# Notebook: changes to a nanobody against UPF0102 protein LY60_00776

No lab measurement stands behind these pages: the structures are computed, and each effect was called from a structure prediction model's own score for the interface.

The target is UPF0102 protein LY60_00776, from Bacillota: MDHKNKGYEYEKIAEKYLMENNFIVKHKNFLCRLGEIDIIAEKDGVTHFIEVKGRINTKNGYPREAVTPYKQRRIISAAKYYLMQIGRDDIFCQFDVVEIIKEENSINIVENAFWLSS

The starting binder is a 125-residue nanobody, numbered sequentially along the chain: QVQLQESGGGLVQAGGSLRLSCAASGHTSSIRNIGWFRQAPGKEREFVGAIIWKKGTTSYADSVKDRFTISRDNAKNTVYLEMNNLKPEDTAVYYCAALRDPLSPFERAGGYDYWGQGTQVTVSS

Structure prediction before any mutation:
């Protein structure tokens, strides 16, 4: 019996959706001391740092609204570490959210959902 | 710190071609990529494409993929936008912009630090 939680279920859905849309998934659950990234994927020469958010419905807001400034900073910190680790600071990158709303049977990528800004 | 100057705009018939130039000066070593944007009257600036300054890797908006090509002349600190098979919908002021932080959103105008003045492209039907 698979004992996976709901977060893992949403991540598997997101991974399948990304692969069906011609993304190459490079990493899942990328962790470092400074933060974490749910999925790192590539498509058309662009590296996507992806946070997966799922809800049953929208009565508590849309999933993309749940990425707090604290979480954003952790994702960005992990992205900086990833770029340093692979020795590439000259590639195109963006931060996306994959939204999954089960009752609407919807999966959507919100591109450029956040970035480091002042 | 970085100055950008577009040139090469003008009037062209639909189906025609035009090459824009973006000359960079100042602290050009700080540039990570150059982006091209366009703005039609009454509309917001729209991403056209970008080129990584150092490596020459390009990315394009879907609406111009296969028709537009971005290149760089390393010796002249100049980026080019070659526009082929132009359509009336391509009519806009075209801007180049420089982005320094690789984690800034390269497809959003708000991610760019330095901007040129723009050059008008008009495509007649």
């Amino acid at each position: 019996m698979d004992h996976k939680n709901k977060g893992y279920e949403y991540e598997k859905i997101a991974e399948k959706y990304l692969m069906e849309n011609n993304f190459i998934v490079k990493h899942k659950n990328f962790l470092c001391r400074l933060g974490e990234i749910d999925i790192i994927a590539e498509k058309d020469g662009v590296t996507h740092f992806i946070e997966v958010k799922g809800r049953i419905n929208t009565k508590n807001g849309y999933p993309r609204e749940a990425v707090t400034p604290y979480k954003q900073r952790r994702i960005i910190s992990a992205a900086k570490y990833y770029l340093m680790q692979i020795g590439r600071d000259d590639i195109f990158c963006q931060f996306d959210v994959v939204e999954i709303i089960k009752e609407e049977n919807s999966i959507n990528i919100v591109e450029n959902a956040f970035w480091l800004s002042s | 710190q970085v100055q950008l100057q577009e040139s090469g705009g003008g009037l062209v018939q639909a189906g025609g071609s035009l090459r824009l130039s973006c000359a960079a000066s100042g602290h050009t070593s700080s540039i990570r990529n150059i982006g091209w944007f366009r703005q039609a009257p009454g509309k917001e600036r729209e991403f056209v494409g970008a080129i990584i300054w150092k490596k020459g890797t390009t990315s394009y908006a879907d609406s111009v993929k296969d028709r537009f090509t971005i290149s760089r002349d390393n010796a002249k600190n100049t980026v080019y936008l070659e526009m082929n098979n132009l359509k009336p919908e391509d009519t806009a002021v075209y801007y180049c912009a420089a982005l320094r932080d690789p984690l800034s959103p390269f497809e959003r105008a708000g991610g760019y630090d330095y901007w040129g003045q723009g050059t008008q492209v008009t495509v007649s039907s």

## The site

The target surface combined a greasy center with charged and polar edges. F92 sat in the middle, next to the acids D89 and D90 and the base R88. To one side lay a largely nonpolar patch built from A79, K80, L83, C93 and F95. To the other lay N112 and W115.

In the starting model, the binder's CDR1 placed R32 against D89 and N33 against F92. From CDR2, A50, I52, T57 and S59 touched F92, while I52 and K55 reached D90. CDR3 did the rest: L103 filled the nonpolar patch, F106 lay on V46 and F92, P105 met W115, and R108 contacted N112 and W115 with a side-chain H-bond to the backbone of N112. One blemish stood out: the binder's E107 was close to the target's E111, negative against negative.

Each mutant below was compared with the current lead, meaning the best design up to that point.

## R32N/I51Y

The thing to know about R32N/I51Y is that it was predicted to weaken the interaction with the target, and by a wide margin. The lead was kept. In CDR1, R32 had lain against the acid D89; in CDR2, I51 had only grazed F92. The mutant's modelled pose was too uncertain to read contacts from. Swapping arginine for neutral asparagine gave up a charge suited to D89, which may have hurt, but the two changes can't be separated here.

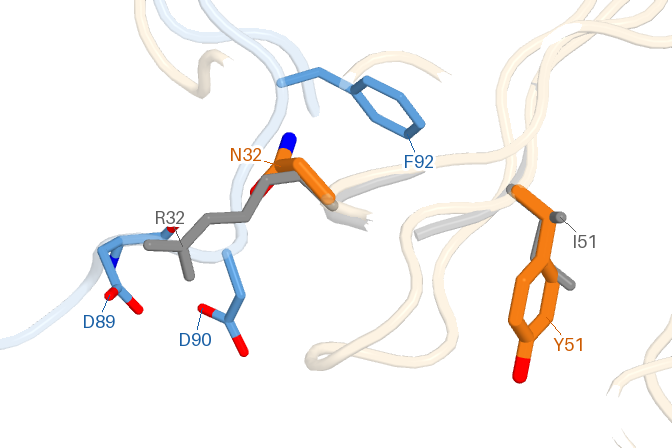
R32N/I51Y laid onto the earlier design's pose, with the old side chains gray, the new ones orange, and target residues D89, D90 and F92 blue. These views use one predicted model apiece and draw its polar contacts as dashes; only those that persist from model to model count as bonds in the text.

## I51L

I51L vs. the current lead: weaker, by prediction. The lead stayed in place. I51 in CDR2 made only slight contact with F92, and the model did not settle on a trustworthy position for L51. Leucine is as greasy as isoleucine and the same size, differing only in where it branches, so the contacts did not explain the loss.

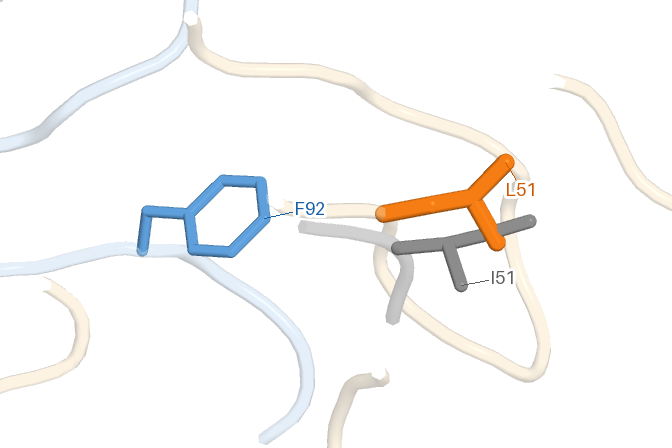
I51L beside target residue F92.

## A50L/F106W

It would seem from the model that A50L/F106W left affinity for the target much lower. It was not carried forward. A50 in CDR2 and F106 in CDR3 both lay on F92, with F106 also touching V46. Both replacements were larger, and no reliable contacts could be read afterward. Crowding around F92 is a plausible cause, though the pair doesn't show which change mattered more.

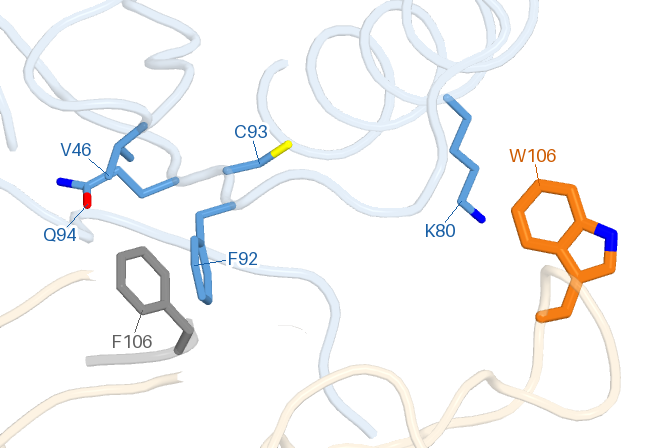
F106W laid onto the earlier design's pose, with target residues V46, K80, F92, C93 and Q94.

## F106I

Where F106I was made, this binder's predicted affinity slipped. The lead was unchanged. F106, in CDR3, had covered V46 and F92 with its aromatic ring. Isoleucine kept the greasiness but not the ring, and its placement came out uncertain. The likely reading is that a flat ring suits this spot beside F92 better than a branched chain.

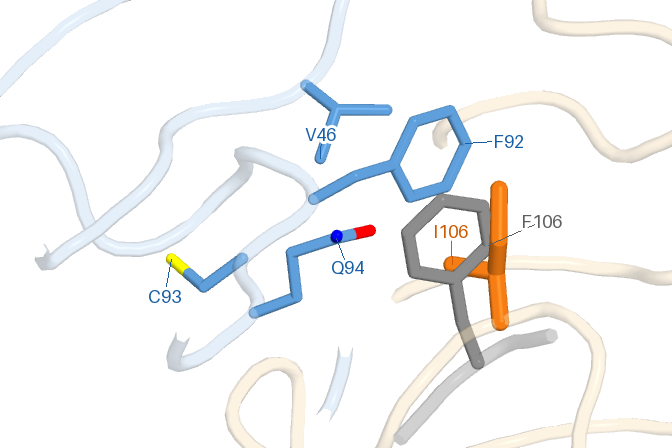
F106I near target residues V46, F92, C93 and Q94.

## K55R

As for K55R, the binder ended up binding better, by prediction, and the mutant became the current lead. K55 in CDR2 had rested against D90. R55 kept that contact and added a salt bridge with the same acid, which probably outweighed its new closeness to the like-charged R88. Elsewhere, the binder's P102 came to rest on D89.

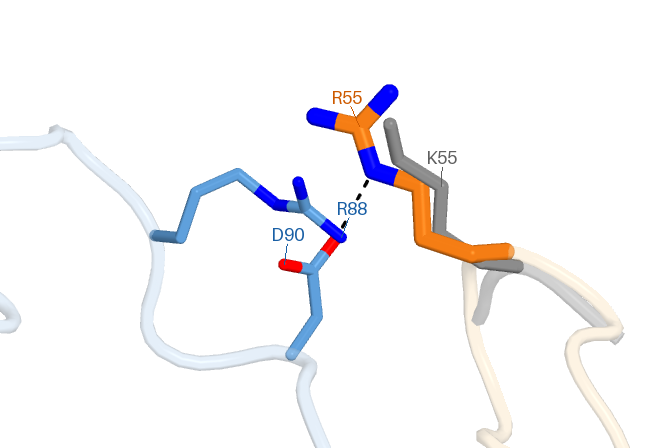
K55R with target residues R88 and D90.

## I51W/R55K

With I51W/R55K, the binder was predicted to hold the target far less firmly. R55 therefore stayed in the lead. This mutant put a bulky tryptophan at 51, where isoleucine had barely met F92, and returned 55 to lysine, whose arginine had paired with D90. The resulting pose was not dependable. Tryptophan's bulk may have been hard to fit, but the loss belongs to the pair.

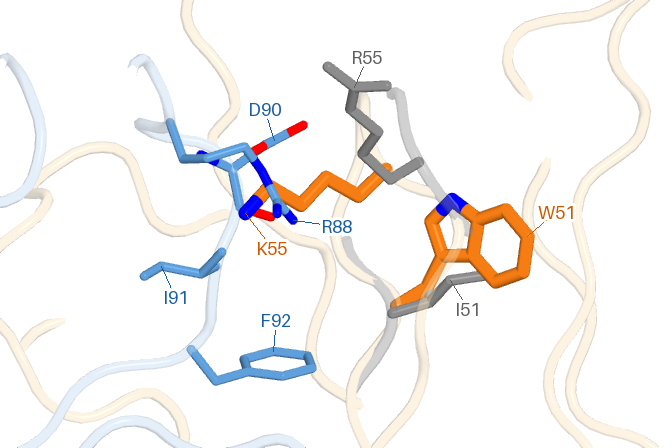
I51W/R55K laid onto the earlier design's pose, with target residues R88, D90, I91 and F92.

## I52L

The thing to know about I52L is that it was predicted to leave the interaction with the target alone. With no gain, the lead kept I52. That CDR2 residue lay across D90, I91 and F92, and L52 covered the same three. The binder's L103 lost its touch on C93, without visible cost. Two greasy side chains of equal size seemed interchangeable here.

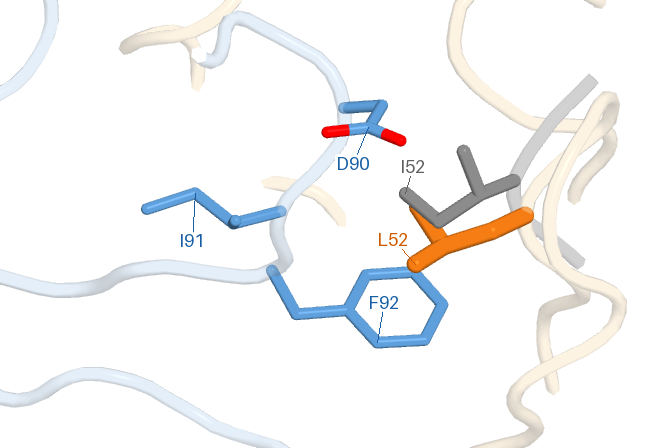
I52L against target residues D90, I91 and F92.

## P102L

P102L vs. the current lead: much weaker, by prediction. The lead kept its proline. P102 in CDR3 touched L83 and D89, and L102 touched both as well. The binder's R108 even gained a side-chain H-bond to the backbone of N112, while R32 lost its contact with D89. Those shifts did not account for so large a drop.

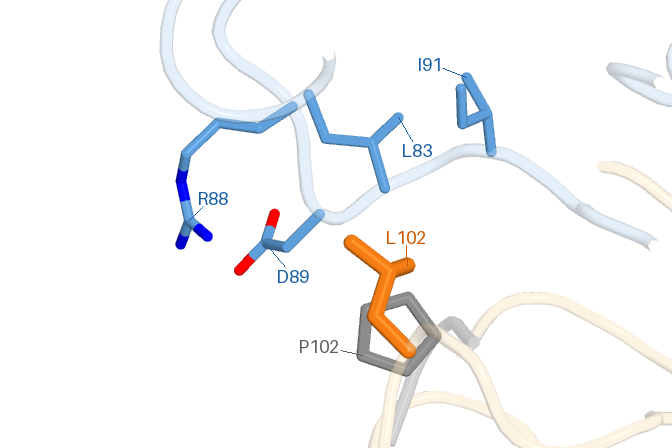
P102L among target residues L83, R88, D89 and I91.

## R55V/L103V

It would seem from the model that R55V/L103V left affinity for the target lower. Neither change was kept. V55 still touched D90 but, having no charge, could not form the salt bridge. In CDR3, the shorter V103 held K80, C93 and F95 but lost A79 and L83. The binder's P102 also left D89. Lost charge and lost greasy surface both fit the result; their shares are unknown.

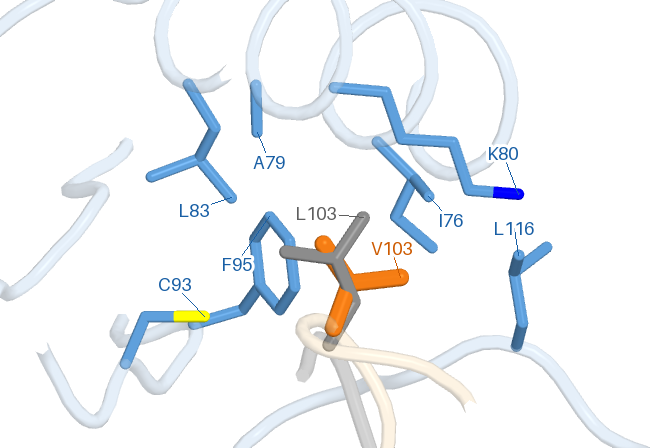
L103V with target residues I76, A79, K80, L83, C93, F95 and L116.

## I52R

Where I52R was made, this binder's predicted affinity slipped a long way. The lead kept I52. Isoleucine had lain on D90, I91 and F92; with arginine, the model gave no placement worth interpreting. Although D90 offered a negative charge nearby, a long charged side chain was probably a poor match for the greasy I91 and F92.

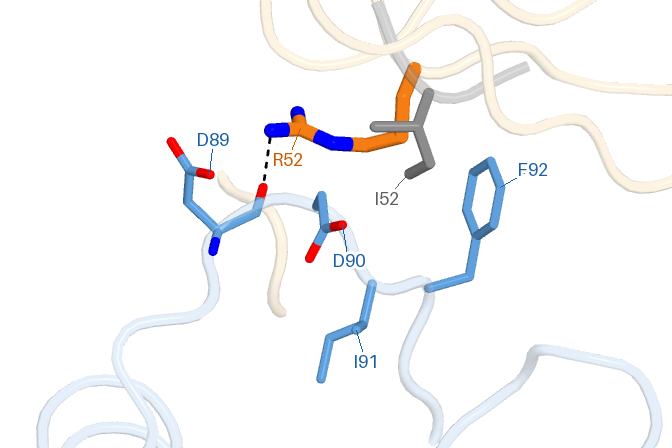
I52R near target residues D89, D90, I91 and F92.

## F106N

As for F106N, the binder ended up binding much worse, by prediction. F106 stayed. Its ring had covered V46 and F92, and the asparagine version yielded no firm pose. Asparagine is small and polar, so it likely gave up both the ring and the greasy cover that this part of the target favors.

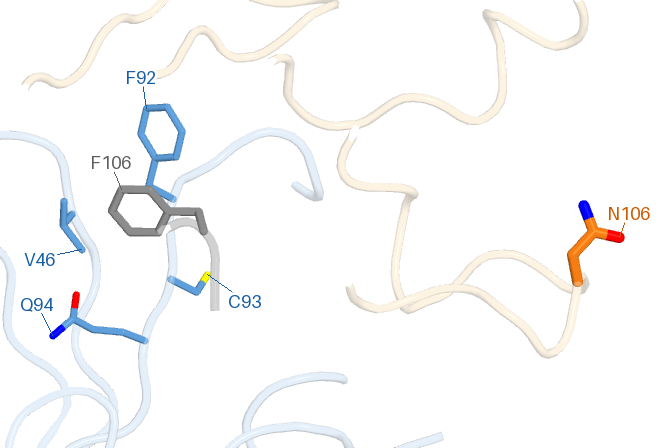
F106N laid onto the earlier design's pose, with target residues V46, F92, C93 and Q94.

## E107N

With E107N, the binder was predicted to hold the target more firmly, and the mutant became the current lead. E107 in CDR3 had made only marginal contact with Q94 and N112. N107 formed H-bonds to both. This came despite lost contacts at D89, including a salt bridge from the binder's R32. A neutral, polar side chain probably suited these two polar neighbors better than an acid did, especially with the target's E111 in the area.

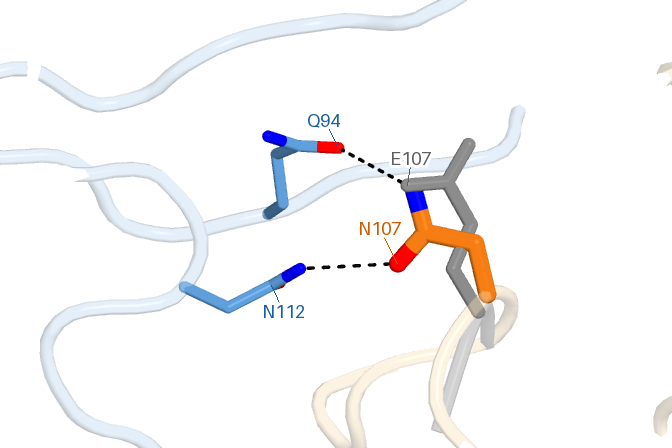
E107N with target residues Q94 and N112.

## S104R/G110E

The thing to know about S104R/G110E is that it was predicted to strengthen the interaction with the target. It was carried forward as the current lead. In CDR3, S104 had skimmed C93 and G110 had made no steady contact. R104's side chain now made an H-bond to the backbone of L116, and E110 lay against W115. The binder's L103 also gained L83 and L116, while T57 let go of F92. Longer side chains plausibly reached target surface that serine and glycine could not, but the credit is shared.

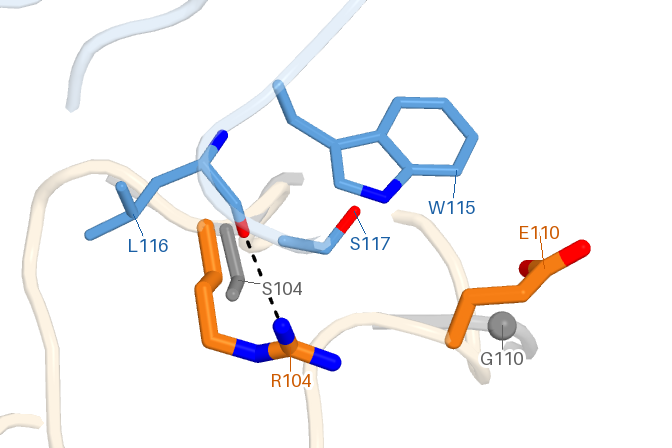
S104R/G110E beside target residues W115, L116 and S117.

## T57I

T57I vs. the current lead: equivalent, by prediction. The lead kept T57. This CDR2 threonine had just brushed F92, and I57 settled onto it more fully. The extra greasy contact bought nothing visible, perhaps because F92 was already well covered by other binder residues.

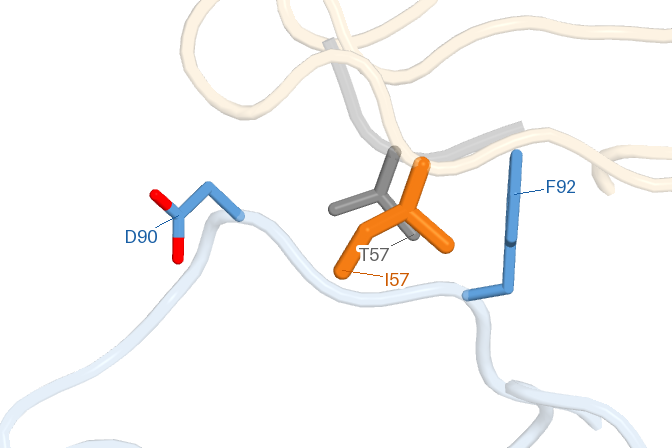
T57I near target residues D90 and F92.

## R32K/P102I

It would seem from the model that R32K/P102I left affinity for the target higher, so it became the current lead. In CDR1, R32 had touched D89, and K32 formed a salt bridge with it. In CDR3, P102 had barely met C93, while I102 covered L83, D89 and C93. The binder's K54 gained D90 and N33 lost F92. Better charge pairing and more greasy cover both fit the gain, which can't be divided between them.

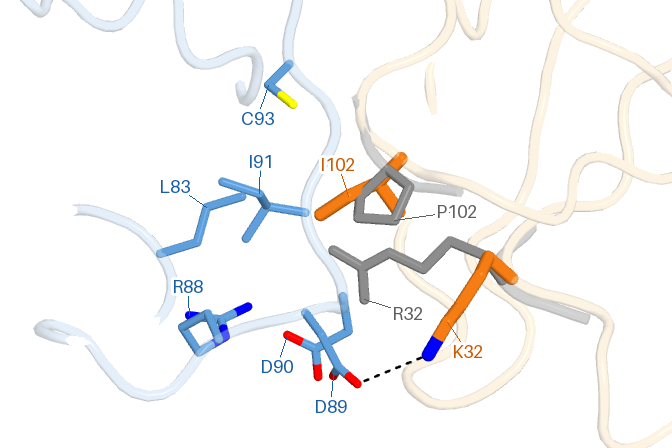
R32K/P102I with target residues L83, R88, D89, D90, I91 and C93.

## I102A/L103I

Where I102A/L103I was made, this binder's predicted affinity slipped. The lead was retained. A102 touched only D89, losing L83 and C93. I103 gained A79 but lost L83 and the backbone H-bond to L116. The binder's R104 and E110 also dropped their contacts with L116 and W115. Alanine's small size probably cost greasy cover, though the L103 change was tested alongside it.

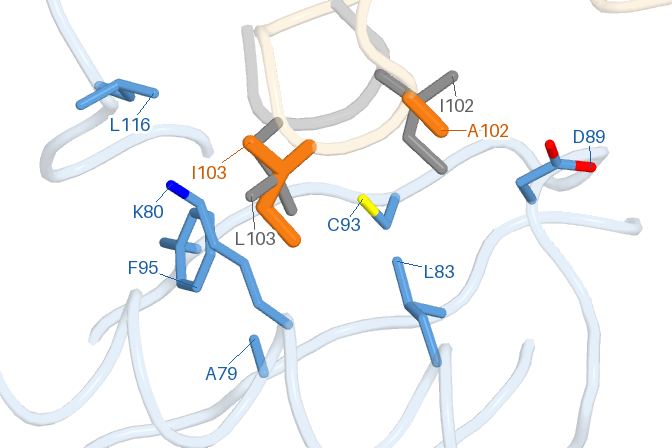
I102A/L103I among target residues A79, K80, L83, D89, C93, F95 and L116.

## F106Y

As for F106Y, the binder ended up binding about as well as before, by prediction. The lead kept F106. Y106 covered V46 and F92 just as phenylalanine had, and only the binder's K54 lost its contact with D90. Tyrosine keeps the aromatic ring, which may be why its added hydroxyl was tolerated.

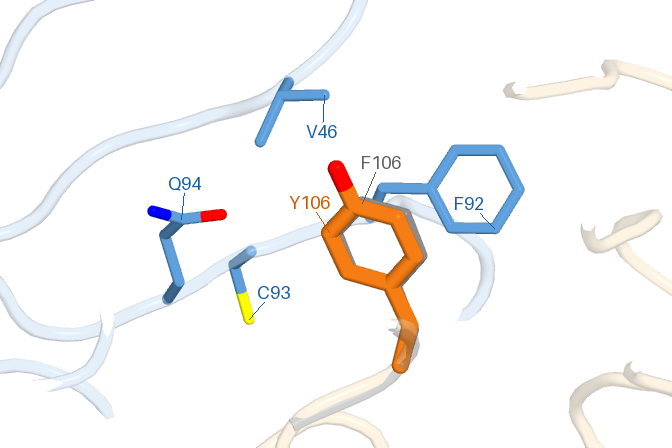
F106Y with target residues V46, F92, C93 and Q94.

## R108Y

With R108Y, the binder was predicted to hold the target just as firmly. The lead kept R108. This CDR3 arginine had lain on N112 and W115, and Y108 met the same pair. Contact with those residues seemed to matter more here than a positive charge.

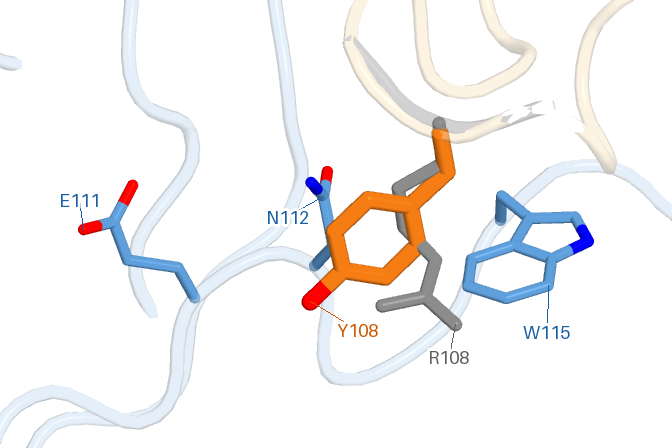
R108Y near target residues E111, N112 and W115.

## The design that came out ahead

The best design carried R32K, K55R, P102I, S104R, E107N and G110E, and was predicted to bind far better than the starting nanobody: QVQLQESGGGLVQAGGSLRLSCAASGHTSSIKNIGWFRQAPGKEREFVGAIIWKRGTTSYADSVKDRFTISRDNAKNTVYLEMNNLKPEDTAVYYCAALRDILRPFNRAEGYDYWGQGTQVTVSS

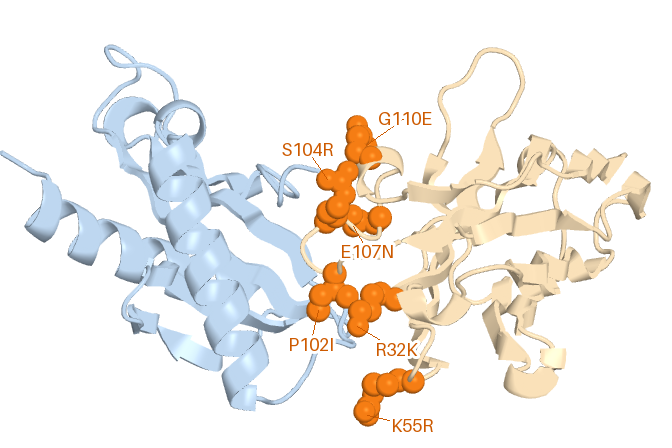
The whole complex, with the target pale blue, the binder pale orange, and the side chains that differ from the start shown as orange spheres.

## What this target wants from a binder

The predictions favor greasy cover over F92. Position 106 carried much of it and wanted a phenylalanine-sized aromatic: tyrosine matched phenylalanine, while isoleucine and asparagine lost ground. Position 52 accepted isoleucine or leucine but not arginine. Position 51 is best left as isoleucine, since even leucine cost affinity in the model.

Beside F92, D89 and D90 call for positive charge. Arginine at 55 was favored over lysine, and lysine at 32 did well, though only alongside P102I. At 103, leucine served the nonpolar patch; valine and isoleucine appeared only in weaker pairs. Isoleucine at 102 looked useful, but leucine there did badly in an earlier lead, so greasiness alone is no guide.

At the other edge, asparagine at 107 suited Q94 and N112 better than an acid. Arginine at 104 and glutamate at 110 helped as a pair, and 108 accepted either arginine or tyrosine. What the predictions advise against is charge at 52, loss of the ring at 106 and, more tentatively, extra bulk at 50 or 51.